Substitutions in an antibody Fv designed against a Paenibacillus carrier domain-containing protein

Target sequence: MNKFELVQSIISKIMNVPVEKVTLESVKSDFEHWDSLNQLNLVMELEAIFNVSIPIDEIANIDSVESILHILNSIHN

Starting Fv: VH: QVQLVQSGAEVKKPGASVKVSCKAFGYTFLDYYIHWVRQAPGQGLEWVGWIYPESGLTKYAQKFQGRVTMTRDTSISTAYMELSRLRSDDTAVYYCARRQLGGPPRYLDVWGQGTMVTVSS VL: DIQMTQSPSSVSASVGDRVTIACRASQDISNKLNWYQQRPGKAPQLLIYAADNLQSGVPSRFSGSGSGTDFTLTINSLQPEDFATYYCQQYDMYPPTFGGGTKLEIK

Modelled complex:
Amino acid sequence: MNKFELVQSIISKIMNVPVEKVTLESVKSDFEHWDSLNQLNLVMELEAIFNVSIPIDEIANIDSVESILHILNSIHN
Amino acid sequence: QVQLVQSGAEVKKPGASVKVSCKAFGYTFLDYYIHWVRQAPGQGLEWVGWIYPESGLTKYAQKFQGRVTMTRDTSISTAYMELSRLRSDDTAVYYCARRQLGGPPRYLDVWGQGTMVTVSS
Amino acid sequence: DIQMTQSPSSVSASVGDRVTIACRASQDISNKLNWYQQRPGKAPQLLIYAADNLQSGVPSRFSGSGSGTDFTLTINSLQPEDFATYYCQQYDMYPPTFGGGTKLEIK
């Protein structure tokens, strides 16, 4: 699975939406359940699946699928 | 320096296919969408579609759906656009251009030099 | 599709002049509009994004304004290198669409 497909699956699970509703251009406001608690759950799942530590100053920048992929690309370089 | 370098001009007959390449230099290929935009001689610009290289996902303008295929080879940082069943009104310069990953605002900041595709009988 | 209408289609002006180019969207696109410059025989180049933000390296004589449906590109004190065709482009809805262009010619 590529990075997008993994992120897509994680968001689908945490936000309780069908996987096909999560697209490359999906933003936080597209998801009813993307609240502060699920922001934290999303970060924890991303760290676990990708085996990374997301810097705390980057956590606030997570507001879309594209922002997550950008962060993951910068960590994995 | 950041640049996109496209394959050379093509002359095709109606009914044929063309495949244009777009090689990226000076940046992380997986961090940017590659858009394709065409310009008929003396005319304005028309969006064809995009590919996101990391996933291979594409989006096409409806008028090209079924005739265009966008692909990439991440090992050589190259995107491709193939247009099939060519007709004379497909004659245009085809540009590739990159769009930053990261959400809005969405703009095309670096463009290839263009590839002239001429379709004539 | 969102139709983008540019006016005028061409304009003749002299070095040092101030030129204003208009772009109208067929529906509200907020500030989701870009401006591109295309010199003869060259690829387009980004000038302005999100209605009024200058791209890095673009001279300050260029400015953009507007929101909703009506947008303006202004060039103060034209230079010889500014004679080109200018395109607006919306990114509010797919497909992204371009205006028909405004050709700026030397008088």

The site on the carrier domain-containing protein comprised Lys3, Phe4, Glu66, Ser67, Leu69, His70 and Asn73 in helices, and Asn2, Leu24, Glu25, Ser64 and Asn77 in loops. Binder residues are marked HC (heavy chain) or LC (light chain), and unmarked residues belong to the target. Numbering is sequential along each chain. All structures and binding effects, however plausible, were computed rather than measured. Each variant was built on and compared with the template, the best design up to that point.

(1) HC Thr28 to Asn altered a CDR-H1 residue that had no stable contact with the target. Binding was predicted to improve, and the variant became the template. The asparagine only grazed Asn73 and Asn77. Its amide may have suited these polar neighbours, but such light contact did not fully explain the gain.

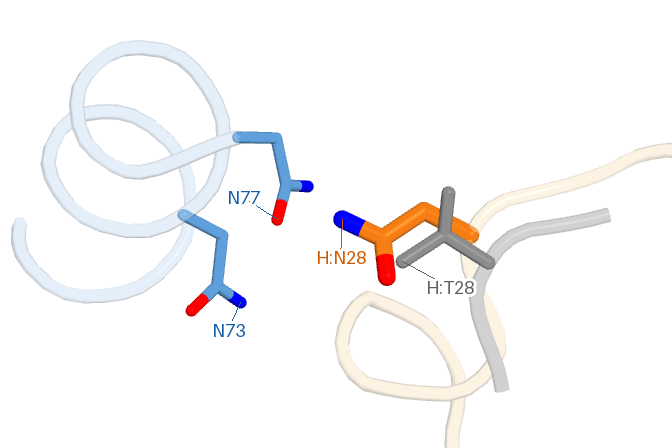
HC Thr28 to Asn, with the old side chain gray, the new one orange, and target Asn73 and Asn77 blue. Only one of the repeated predictions is pictured each time, with dashes for its possible hydrogen bonds; a bond that most other predictions lack is treated as absent in the text.

(2) HC Leu57 to Ile changed a CDR-H2 side chain resting against Phe4 and Leu24. In the calculations it appeared neutral, and the template was kept. Isoleucine reached both residues, suggesting that the position tolerated different branching, although packing was lost between HC Asp31 and His70, HC Tyr52 and Leu69, and HC Arg106 and Glu25.

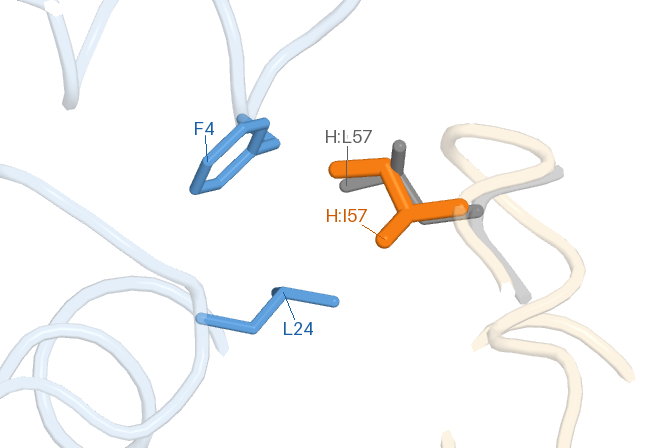
HC Leu57 to Ile, with target Phe4 and Leu24.

(3) HC Tyr52 to Lys replaced a CDR-H2 ring lying against Leu24 and Leu69. This variant was predicted to bind far more loosely and was set aside. No reliable bound arrangement emerged. A flexible, charged chain was probably a poor substitute for a ring beside two leucines.

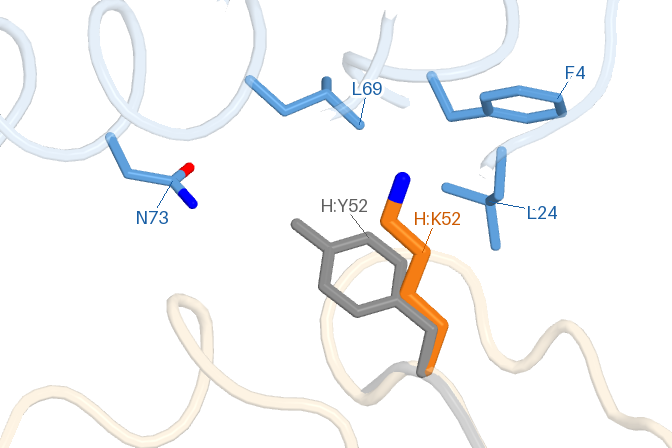
HC Tyr52 to Lys, overlaid on the template's pose, with target Phe4, Leu24, Leu69 and Asn73.

(4) HC Arg99 to Asn changed a CDR-H3 residue that formed salt bridges with Glu25 and Glu66. Following this substitution, the target was expected to be bound far worse than by the template, which was retained. The complex could not be modelled with confidence. Short, neutral asparagine presumably lacked both the reach and the charge to pair with the glutamates.

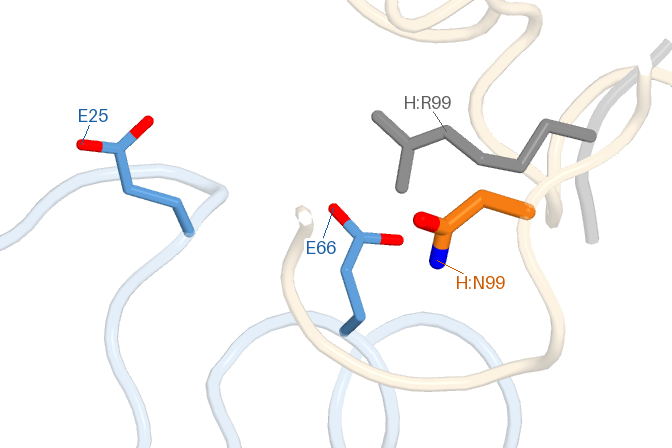
HC Arg99 to Asn, with target Glu25 and Glu66.

(5) HC Tyr52 to His put a different ring at the position contacting Leu24 and Leu69. With histidine there, modelled engagement was severely impaired, and the variant was dropped. Its placement on the target was uncertain. Together with the lysine result, this suggested that the leucines needed a larger, less polar surface than either replacement offered.

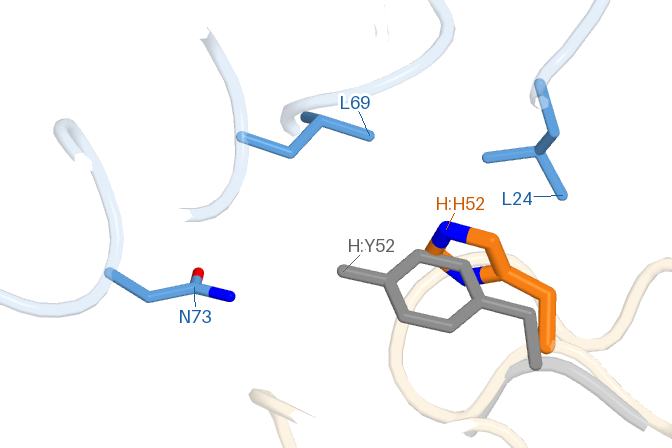
HC Tyr52 to His, overlaid on the template's pose, with target Leu24, Leu69 and Asn73.

(6) HC Arg99 to Lys exchanged the cation bridging Glu25 and Glu66 for another. It left the predicted interaction about as strong, and the template stood. Lysine paired with Glu25 alone, while HC Arg106 gained a salt bridge to Glu66. Given the asparagine result, a long, positive side chain seemed to matter more than arginine itself.

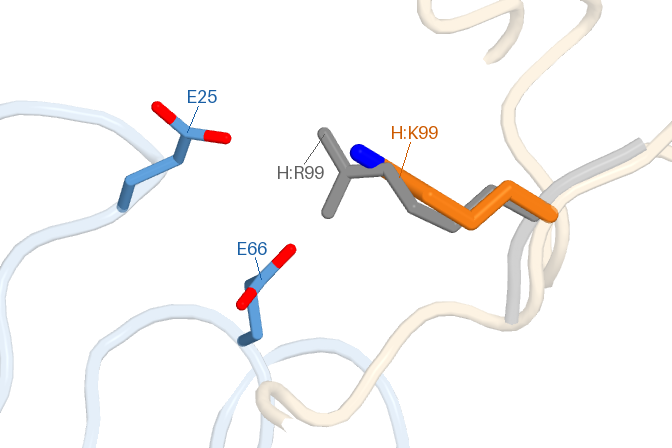
HC Arg99 to Lys, with target Glu25 and Glu66.

(7) HC Leu101 to Tyr altered a CDR-H3 residue nestled against Glu66, Leu69 and His70. Computed binding worsened greatly, and leucine was retained. The model was too uncertain to assign new contacts, but the longer, rigid ring may not have fitted against this helix.

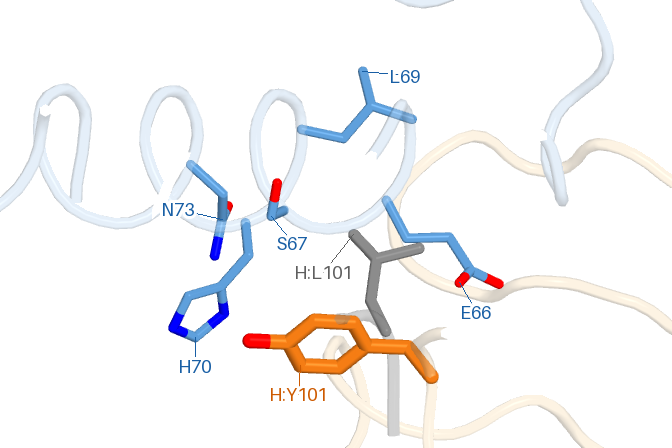
HC Leu101 to Tyr, with target Glu66, Ser67, Leu69, His70 and Asn73.

(8) HC Trp50 to Tyr replaced a CDR-H2 indole that leaned on Leu24. In the predictions it appeared to compromise binding, and it was not adopted. Tyrosine gave up Leu24 and hydrogen-bonded to Glu25, which lost its salt bridges to HC Arg99 and HC Arg106; the latter paired with Glu66 instead. The new bonds probably did not repay the lost hydrophobic and ionic contacts.

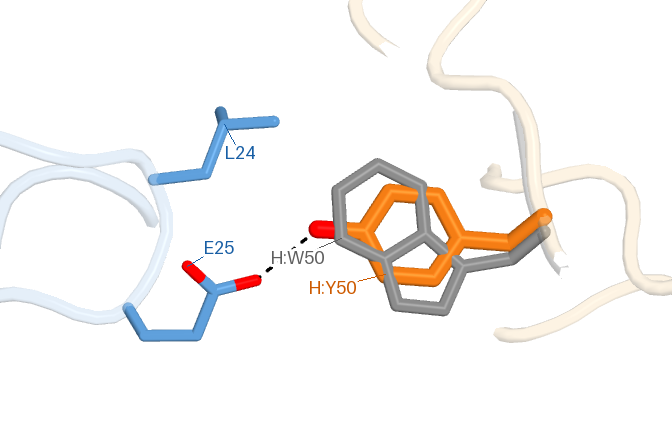
HC Trp50 to Tyr, with target Leu24 and Glu25.

(9) LC Tyr94 to His changed a CDR-L3 residue that lay against Glu25 and hydrogen-bonded to it. The variant was modelled as binding more loosely and was discarded. Histidine kept both contacts, but HC Arg106 switched its salt bridge from Glu25 to Glu66, and HC Gly102 lost its backbone bond to Glu66. The cost may therefore have arisen in the surrounding polar network.

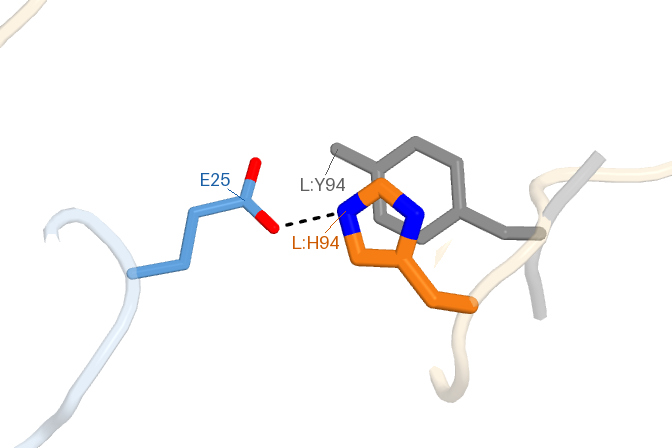
LC Tyr94 to His, with target Glu25.

(10) HC Leu57 to Gln placed an amide at the position touching Phe4 and Leu24. After this substitution, the target was expected to be bound better, and the variant became the template. Glutamine kept both contacts, and HC Arg106 added a salt bridge to Glu66, as it also had in variants that did not improve. Unlike leucine or isoleucine, glutamine may have combined packing with a tip suited to solvent.

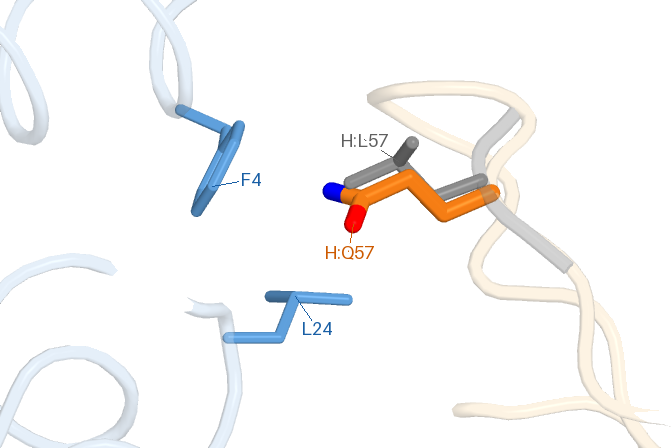
HC Leu57 to Gln, with target Phe4 and Leu24.

(11) LC Pro96 to Leu altered a CDR-L3 residue with no persistent target contact. When the binder took on leucine, predicted engagement was preserved, and the template was unchanged. Leucine likewise made no lasting contact. The HC Leu30 backbone bond to Asn73 and the packing of HC Asp31 against His70 were lost without evident cost.

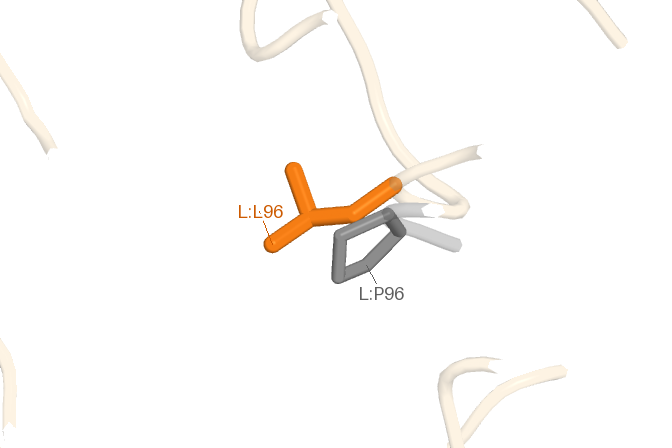
LC Pro96 to Leu, with no target residue near enough to be drawn.

(12) HC Gly102 to Lys added a side chain where the CDR-H3 backbone hydrogen-bonded to Glu66. Its effect was to weaken the computed interaction, so glycine stayed. Lysine lay against His70, but the backbone bond disappeared. Glycine probably allowed a loop conformation or close approach that lysine did not.

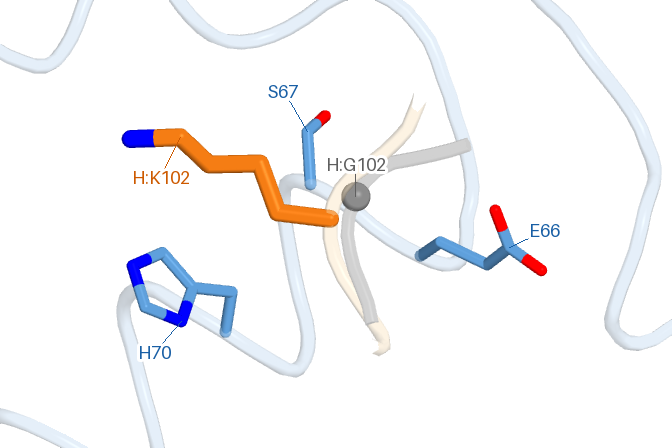
HC Gly102 to Lys, with target Glu66, Ser67 and His70.

(13) HC Glu54 to Gln neutralized a CDR-H2 residue that contacted Asn2 and Lys3 and hydrogen-bonded to the backbone of Lys3 and Phe4. Predicted binding worsened sharply, and the variant was rejected. Glutamine still touched Lys3 but bonded to Asn73 instead, and HC Leu101 lost contact with Leu69 and His70. A carboxylate likely suited the exposed backbone NH groups at the start of the helix better than an amide did.

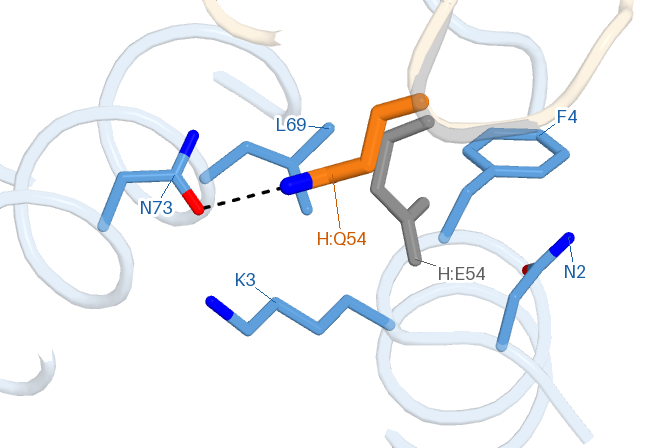
HC Glu54 to Gln, with target Asn2, Lys3, Phe4, Leu69 and Asn73.

(14) HC Asp31 to Ser shortened a CDR-H1 residue that rested on His70 and hydrogen-bonded to it and to Asn73. By calculation it appeared to reduce binding, and aspartate was kept. Serine only brushed Asn73, while HC Glu54 lost its bond to the Lys3 backbone and HC Arg106 its bridge to Glu66. Serine probably lacked the reach or charge to hold both polar partners.

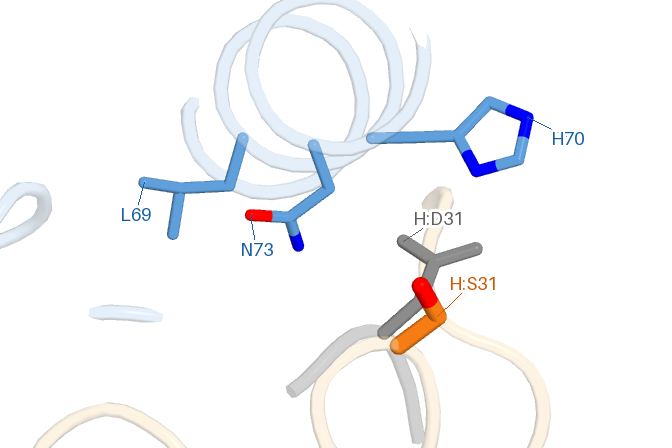
HC Asp31 to Ser, with target Leu69, His70 and Asn73.

(15) HC Gly103 to Lys changed the other CDR-H3 glycine whose backbone bonded to Glu66. The variant was predicted to bind much like the template, which remained in place. The lysine made no stable target contact, and HC Asp31 no longer packed against His70. HC Lys59 replaced HC Arg99 in a salt bridge with Glu25, a rearrangement that may have cushioned the losses.

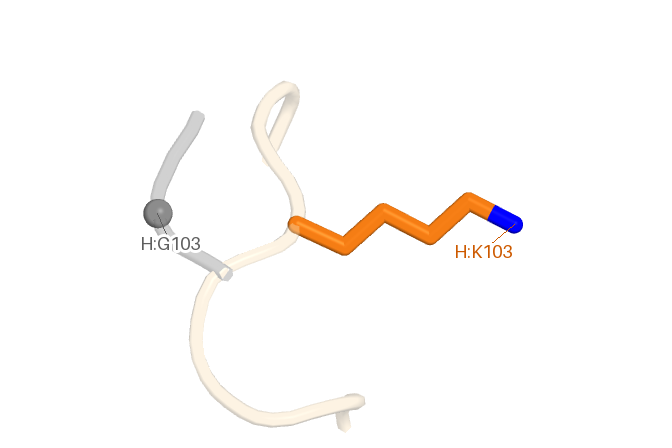
HC Gly103 to Lys, with the template overlaid on the variant's pose and no target residue near enough to be drawn.

(16) HC Leu30 to Phe altered a CDR-H1 residue whose backbone hydrogen-bonded to Asn73. Following this substitution, the target was expected to be bound better, and the variant became the template. The backbone bond persisted, HC Glu54 gained a salt bridge with Lys3, and HC Tyr52 lost contact with Leu69. The new ring made no target contact itself, so it may have acted by repositioning the neighbouring loops.

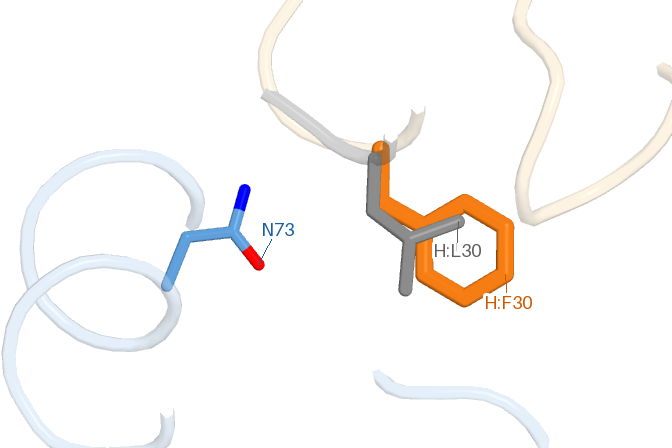
HC Leu30 to Phe, with target Asn73.

The best design combined HC Thr28 to Asn, HC Leu30 to Phe and HC Leu57 to Gln. It was predicted to bind far better than the starting Fv, and its interface was modelled with confidence.

Final Fv: VH: QVQLVQSGAEVKKPGASVKVSCKAFGYNFFDYYIHWVRQAPGQGLEWVGWIYPESGQTKYAQKFQGRVTMTRDTSISTAYMELSRLRSDDTAVYYCARRQLGGPPRYLDVWGQGTMVTVSS VL: DIQMTQSPSSVSASVGDRVTIACRASQDISNKLNWYQQRPGKAPQLLIYAADNLQSGVPSRFSGSGSGTDFTLTINSLQPEDFATYYCQQYDMYPPTFGGGTKLEIK

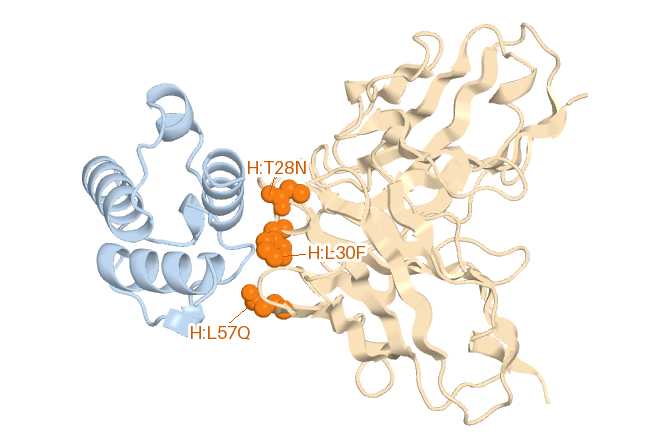
The final complex, with the target pale blue, the binder pale orange, and side chains that differ from the start as orange spheres.

Overall, the predictions favored a binder that met Glu25 and Glu66 with positive charge and hydrogen bonds: arginine or lysine at HC 99, tyrosine at LC 94 and glycine at HC 102, alongside HC Tyr33 and HC Arg106, which were not varied. Around Leu24 and Leu69, they favored large aromatics at HC 50 and HC 52 and leucine at HC 101. Acidic side chains were preferred at HC 54, facing Lys3 and its backbone, and at HC 31, facing His70 and Asn73. The gains came from asparagine at HC 28, phenylalanine at HC 30 and glutamine at HC 57, while HC 103 and LC 96 tolerated the replacements tried. The changes to avoid, by these predictions, were removing the charge at HC 31, HC 54 or HC 99, shrinking or removing the rings at HC 50, HC 52 or LC 94, and adding bulk at HC 101 or HC 102.